A nanobody against PQQ-dependent glucose dehydrogenase

The surface this nanobody covers on PQQ-dependent glucose dehydrogenase is a short stretch of helix and two loop segments rich in glycine, proline and hydrophobic side chains. The target sequence may represent just one domain of the enzyme. All structures and outcomes here are computed predictions, and none has been measured.

Target: MLKYLPIAALSLFAAALTAAPASAQDAAAGAKLYASNCSACHGPDRAGMPGTFPALTDVNKRLDPKQIKEKIQKGGGLMPPFGQLSQKDVEDIAAFLKQ

Starting nanobody: QVQLQESGGGLVQAGGSLRLSCAASEHSSSIVIKGWFRQAPGKEREFVAAIKASDGSTYYADSVKGRFTISRDNAKRTQYLQMSSLKPEDTAVYYCAAFAIYYSSGYSPMLAYWGQGTQVTVSS

Predicted starting complex, target first:
Amino acid sequence: MLKYLPIAALSLFAAALTAAPASAQDAAAGAKLYASNCSACHGPDRAGMPGTFPALTDVNKRLDPKQIKEKIQKGGGLMPPFGQLSQKDVEDIAAFLKQ
Amino acid sequence: QVQLQESGGGLVQAGGSLRLSCAASEHSSSIVIKGWFRQAPGKEREFVAAIKASDGSTYYADSVKGRFTISRDNAKRTQYLQMSSLKPEDTAVYYCAAFAIYYSSGYSPMLAYWGQGTQVTVSS
């Protein structure tokens, strides 16, 4: 009954606990945050409204991720600031907008 | 909750003036932007004018700058669009709008409210 005791198979699961960095962006969470915070003005398709609410389909070509985060947090012109969003929420929205 | 009702549309000759009104059913401190938009037949809805609730600053589409003026009367819960030097290309259904940011309760923290629209027709 006790002819072999292979222990080597359990050591392979120890590497599975290496988590991504704590600041990792989550574009799927960002999409949900976009729908509730941004789409009323910028549209569910990110197409905006001509003349005031700019399209966000190419925003990653115009602004880097830091600039996107600053725009969301501080607003500007007609865009209100979104100070109720955490830094993580803002990073997730920015990750969504890069797609 | 907030219902918007436009009035003051009609037929006007080119070069004429018209004042649109938009009454809100109730006051809401969550409204951050009040605005006017328009849609001509076969075209997408486009921006006309907006007023920022926090400081009263105003914004206009390039096509209406110098001819249209947005204003508000908070005591009457009413916003206005004064239109002057009207052109045939201003012919559209005009919509008032209000945009609100709500404290998160597990829903959409930002909502848009729209009126039903009022027809403006500018004849040549």
């Amino acid at each position: 009954m006790l002819k072999y005791l292979p222990i080597a198979a359990l050591s392979l699961f120890a590497a599975a606990l290496t988590a991504a960095p704590a600041s990792a962006q989550d574009a799927a969470a960002g999409a949900k945050l976009y729908a509730s915070n941004c789409s009323a003005c910028h549209g569910p398709d990110r197409a905006g409204m001509p003349g005031t609410f700019p399209a966000l389909t190419d925003v990653n070509k115009r602004l880097d991720p830091k600039q996107i985060k600053e725009k969301i947090q501080k607003g500007g012109g007609l865009m209100p600031p979104f100070g109720q969003l955490s830094q993580k929420d803002v990073e997730d929205i920015a990750a969504f907008l890069k797609q | 909750q907030v219902q918007l009702q436009e009035s003051g549309g009609g037929l006007v000759q080119a070069g004429g003036s018209l004042r649109l009104s938009c009454a809100a059913s109730e006051h809401s401190s969550s409204i951050v932007i009040k605005g006017w938009f328009r849609q001509a037949p076969g075209k997408e809805r486009e921006f006309v004018a907006a007023i920022k609730a926090s400081d009263g600053s105003t914004y206009y589409a390039d096509s209406v700058k110098g001819r249209f003026t947005i204003s508000r009367d908070n005591a009457k819960r009413t916003q206005y669009l004064q239109m002057s030097s009207l052109k045939p290309e201003d012919t559209a259904v005009y919509y008032c709008a209000a945009f609100a940011i709500y404290y998160s309760s597990g829903y959409s923290p930002m909502l848009a409210y729209w009126g039903q629209g009022t027809q403006v027709t500018v004849s040549s």

Numbering is sequential along each chain, with no antibody numbering scheme. Edits are always in the binder, and each variant is compared with the baseline, the best design up to that point.

We begin with Y59N/F99L. In CDR2, Y59 lies against the target's G77 and L78 and hydrogen-bonds to the G77 backbone, while F99 in CDR3 rests on the target's C41 and F53. The variant ranks worse and cannot be placed reliably on the target. Both aromatic rings go at once, so neither edit can be blamed alone.

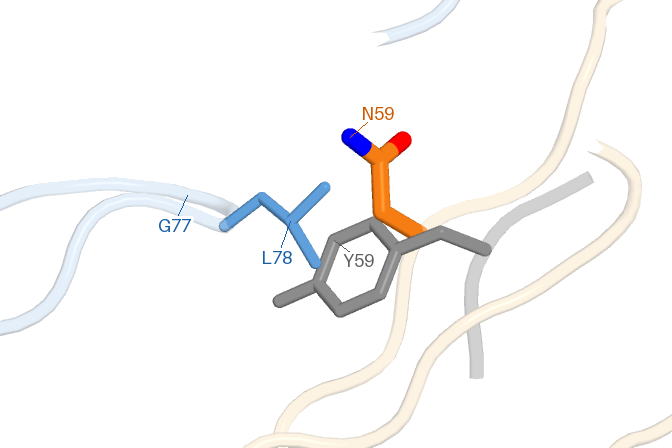
Y59N beside the target's G77 and L78, with the old side chain gray, the new one orange and target residues blue. In every panel, a dashed line is a polar contact in that particular model; the text goes by what most predictions agree on, which may be fewer bonds.

I33A/P109R changes a CDR1 isoleucine that contacts the target's L78 and a CDR3 proline that sits against its S36. This pair comes out behind in the prediction, again with an uncertain binding geometry. Lost hydrophobic contact and an added bulky charge are both possible causes.

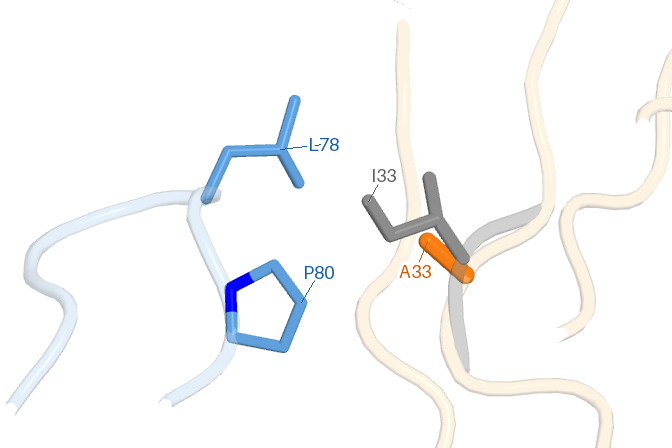
I33A with the target's L78 and P80, the variant superimposed on the earlier design.

P109Q edits only the proline next to the target's S36. It is superior by the score and becomes the baseline. Q109 merely grazes S36 and N37, but the binder's neighboring S108 now hydrogen-bonds to the target's N37 through both backbone and side-chain contacts. Removing the proline ring probably lets CDR3 settle against the helix.

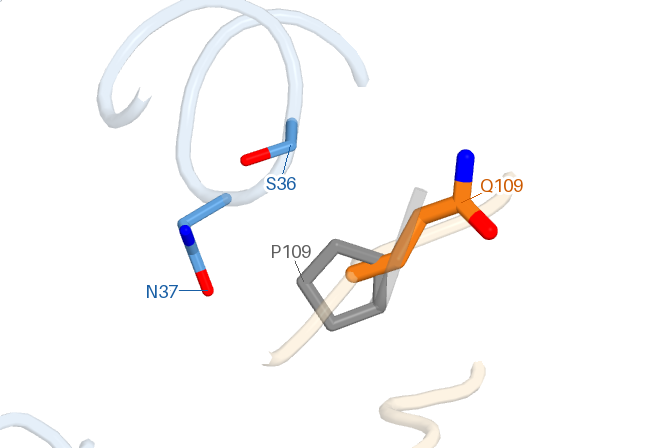
P109Q near the target's S36 and N37.

I33L rearranges the branching of the side chain that meets the target's L78. The edit is expected to hurt. Leucine still reaches L78, but the binder's A50 loses it, and framework F47 trades the target's G51 for L78. The fit here seems to depend on shape as well as hydrophobicity.

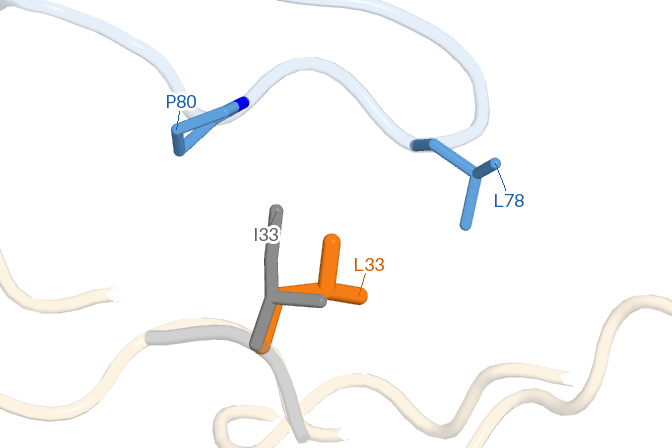
I33L with the target's L78 and P80.

S108D puts a carboxylate in place of the serine bonded to the target's N37. It ranks far worse, and no dependable placement emerges. Aspartate is larger, charged and unable to donate a side-chain hydrogen bond, any of which could upset this close polar contact.

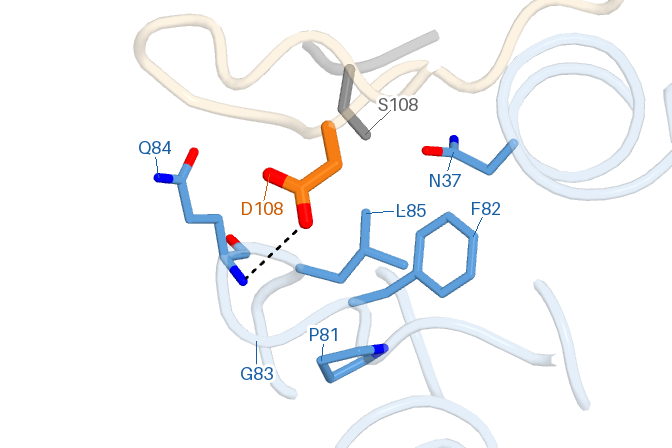
S108D among the target's N37, F82, Q84 and L85.

I101L alters a CDR3 residue lying across the target's P80 and F82. It is expected to enhance affinity and is carried forward. L101 keeps F82 and gives up P80. The binder's M110 exchanges the target's C41 for F82, and its K52 gains packing against G77. Moving the branch away from the backbone may let the neighbors fit better around F82.

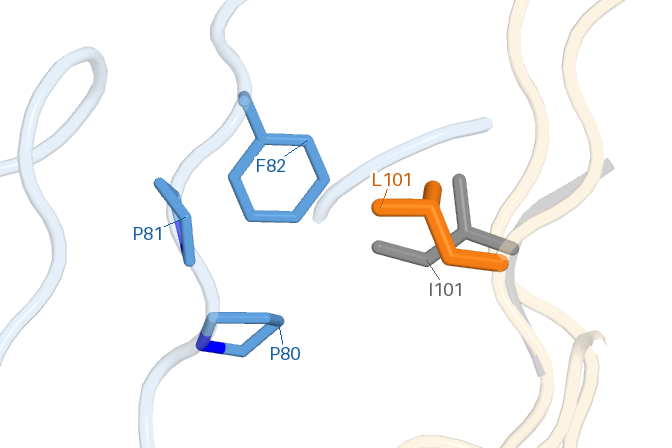
I101L beside the target's P80, P81 and F82.

L111D adds a charge at a CDR3 position that only brushes the target's A40. The variant ranks about the same, so leucine stays. Aspartate is just as peripheral, which probably explains the tolerance. The binder's S108 gains packing and a hydrogen bond with the target's Q84, with no evident net benefit.

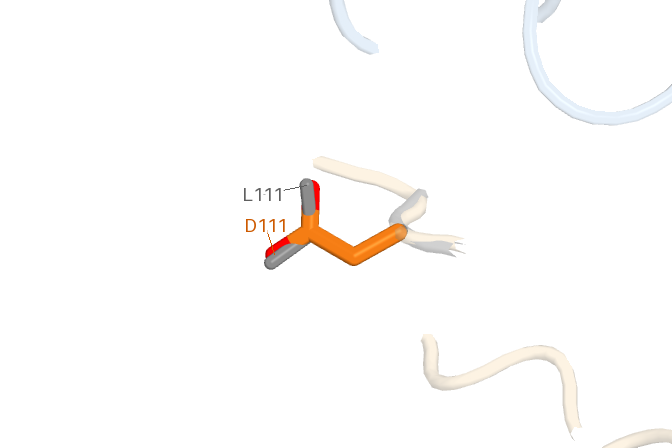
L111D, with no target residue close enough to be drawn.

Y59N is now made by itself, replacing a ring that in this baseline lies on the target's G77 and L78. It is inferior by the score. Asparagine holds on to L78 but loses G77, suggesting that the broad tyrosine ring is useful for spanning both.

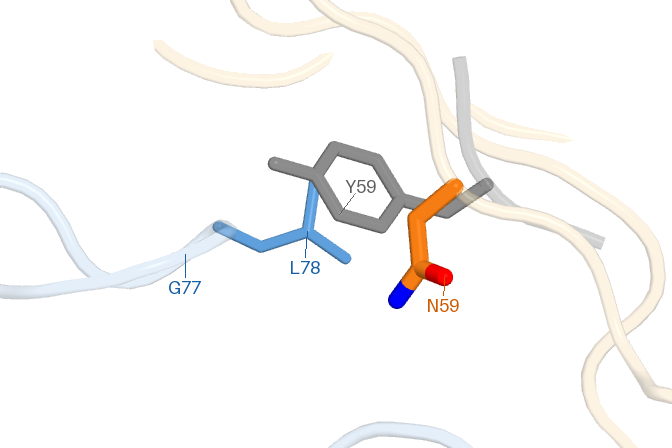
Y59N next to the target's G77 and L78.

Y59D swaps the same ring over G77 and L78 for an acid. This comes out behind in the prediction. Only the L78 contact survives at this position, and the binder's K52 also loses its packing against G77. Since the neutral amide fares poorly too, the missing ring is a simpler explanation than charge.

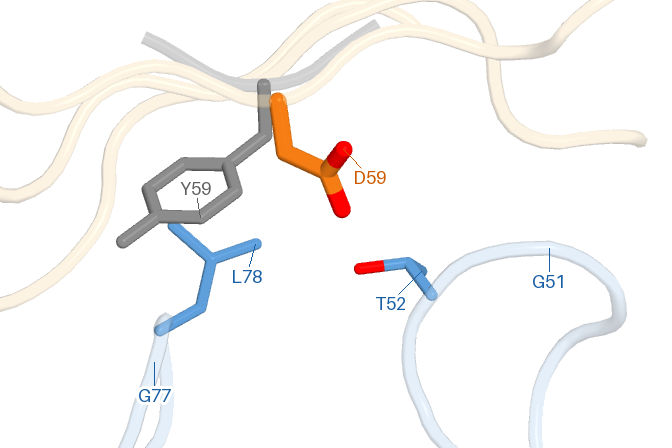
Y59D with the target's G51, T52, G77 and L78.

A50L enlarges a small CDR2 residue tucked against the target's L78. It is expected to reduce affinity sharply. The nanobody shifts and L50 meets P80 instead, while the binder's V32, F37 and Y59 lose the target's P80, F53 and G77, respectively. There appears to be no room for leucine in the original arrangement.

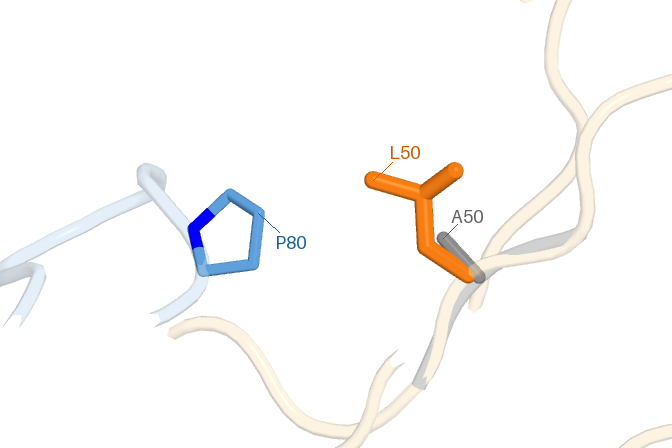
A50L and the target's P80, with the two designs superimposed.

F99I/Q109N replaces the ring on the target's C41 and F53 and shortens the glutamine that skims S36 and N37. The variant ranks far worse, with no trustworthy model of the complex. I suspect the ring, given its closer contacts, but F99 has not been edited alone.

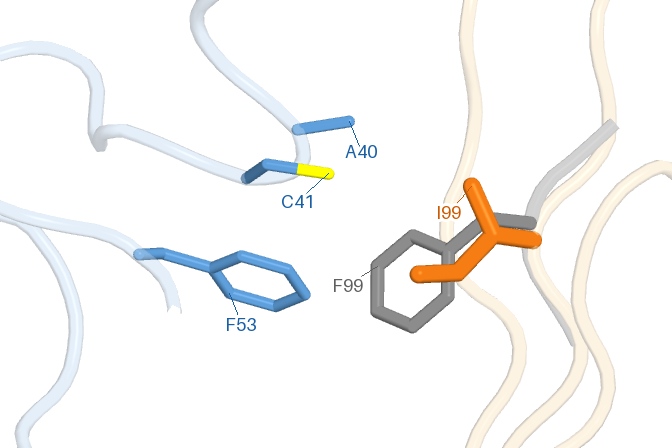
F99I near the target's A40, C41 and F53.

I51A trims a CDR2 residue with only a glancing contact to the target's L78. The prediction is essentially level, and the edit is not kept. Alanine has no consistent contact, and the binder's K52 loses its packing against G77. The side chain at 51 seems to contribute little directly.

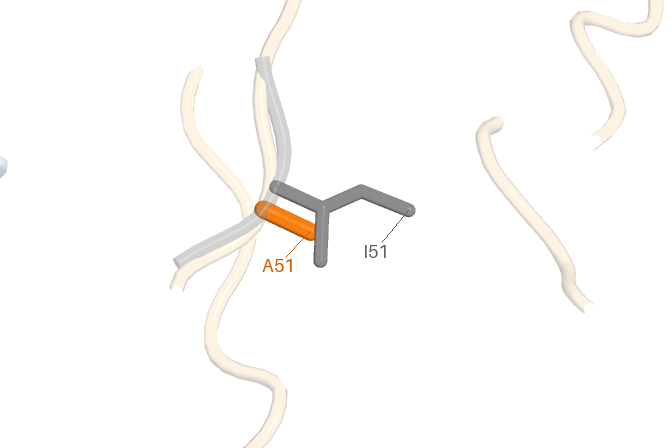
I51A, with no target residue near enough to appear.

A50F/Y59I changes two residues that meet the target's L78, the tyrosine also covering G77. It is far inferior by the score. The nanobody sits differently, with F50 on the target's C41 and P80 and I59 on F82. Crowding at 50 would fit the A50L result, though losing the tyrosine may contribute too.

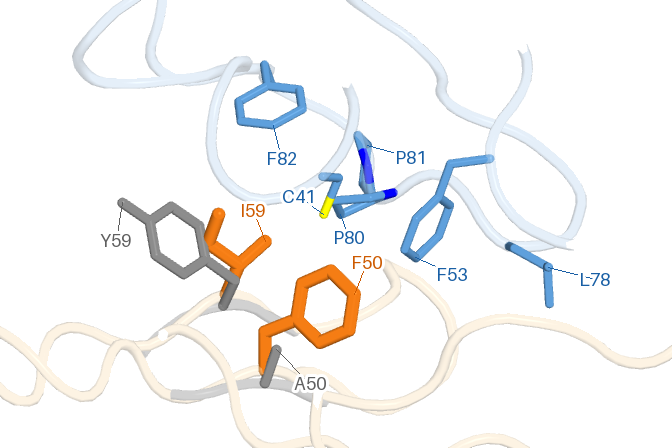
A50F/Y59I with the target's C41, F53, L78, P80 and F82, the two designs superimposed.

I51L/Y103I combines an edit at the fringe of the target's L78 with one at a CDR3 tyrosine resting on its Q84. The pair comes out ahead in the prediction and becomes the baseline. L51 makes no lasting contact, while I103 stays against Q84, to which the binder's S108 now hydrogen-bonds. Framework F37 and R45 pick up the target's T52 and M49, respectively, and the binder's V32 lets go of P80. A smaller residue at 103 may help CDR3 fit around Q84, but the two edits cannot be separated.

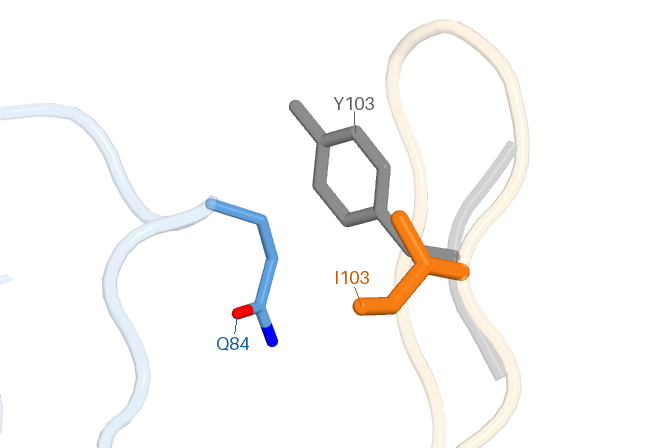
Y103I against the target's Q84.

K52R/Q109R replaces the lysine that hydrogen-bonds to the target's G77 backbone and the glutamine at the edge of S36 and N37. It ranks about level, and the baseline stands. R52 preserves the hydrogen bond, R109 lies against S36, and the binder's I33 adds a contact with the target's F53. Arginine at 109 is tolerated in this setting, which hints that I33A was the trouble in the earlier pair.

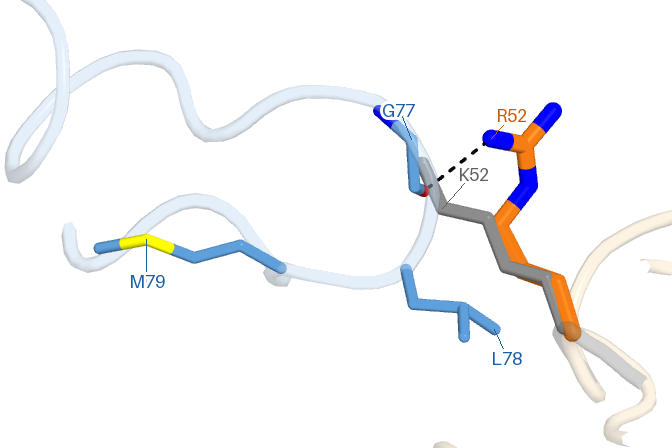
K52R beside the target's G77, L78 and M79.

I33V/S108G shortens the isoleucine on the target's L78 and removes the serine side chain that works with N37 and Q84. It is expected to hurt badly. V33 still touches L78, but G108 retains only the backbone hydrogen bond to N37. The lost polar contacts and a floppier loop are plausible causes, although the valine may share the blame.

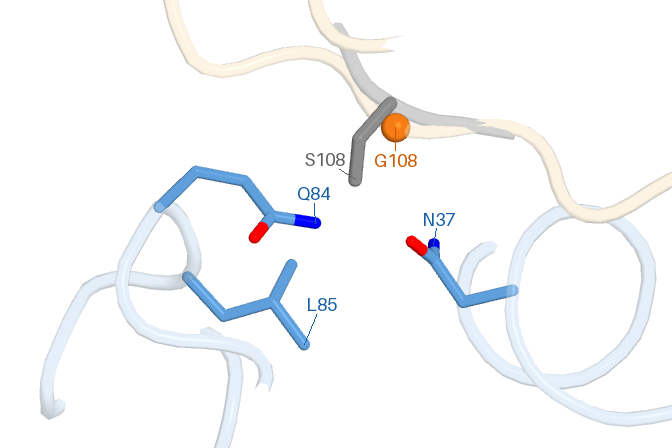
S108G with the target's N37, Q84 and L85.

Y59G strips away the whole side chain covering the target's G77 and L78. The variant falls far behind in the prediction. Glycine hardly reaches L78, and although the binder's K52 gains contact there, its R45 loses the target's M49. As with asparagine and aspartate, the likely cost is the missing ring, perhaps compounded by a looser backbone.

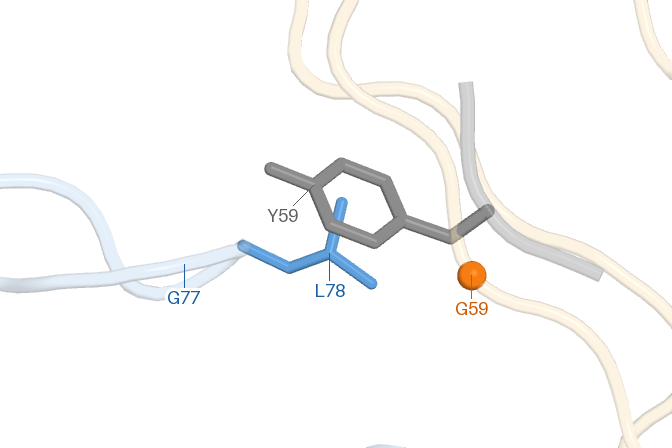
Y59G near the target's G77 and L78.

The best design overall carries I51L/I101L/Y103I/P109Q. It ranks far better than the start, and its interface is predicted with confidence.

Final nanobody: QVQLQESGGGLVQAGGSLRLSCAASEHSSSIVIKGWFRQAPGKEREFVAALKASDGSTYYADSVKGRFTISRDNAKRTQYLQMSSLKPEDTAVYYCAAFALYISSGYSQMLAYWGQGTQVTVSS

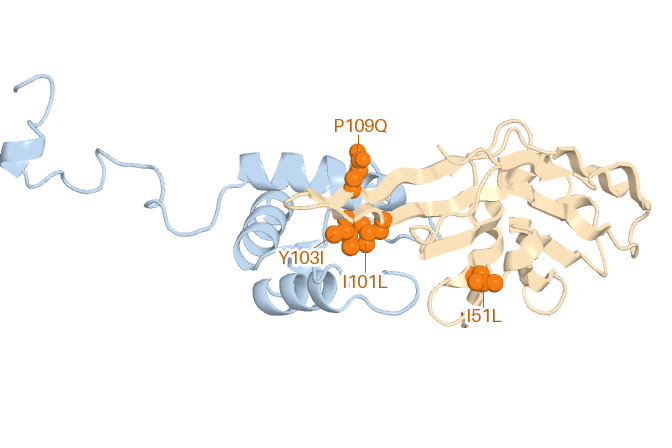
The final complex, with the target pale blue, the binder pale orange and the side chains that differ from the start as orange spheres.

On this target, the predictions favor close hydrophobic fit supported by well-placed hydrogen bonds. Around the target's G77 and L78, they favor isoleucine at binder position 33, a small alanine at 50, the tyrosine ring at 59, and lysine or apparently arginine at 52 to bond to the G77 backbone. Framework F37, R45, F47 and W114 cover the target's loop from M49 to F53, though none was edited.

In CDR3, the favored design keeps F99 on the target's C41 and F53, with leucine at 101 against F82 and isoleucine at 103 against Q84, the support for 99 and 103 coming only from paired edits. Serine at 108 bridges the target's N37 and Q84, and the binder's M110 lies along the helix with a backbone hydrogen bond to S36. Glutamine is preferred to proline at 109, while 51 and 111 look permissive. The changes to avoid, by these predictions, are bulk at 50, small replacements at 59, leucine at 33, and an acid or probably glycine at 108.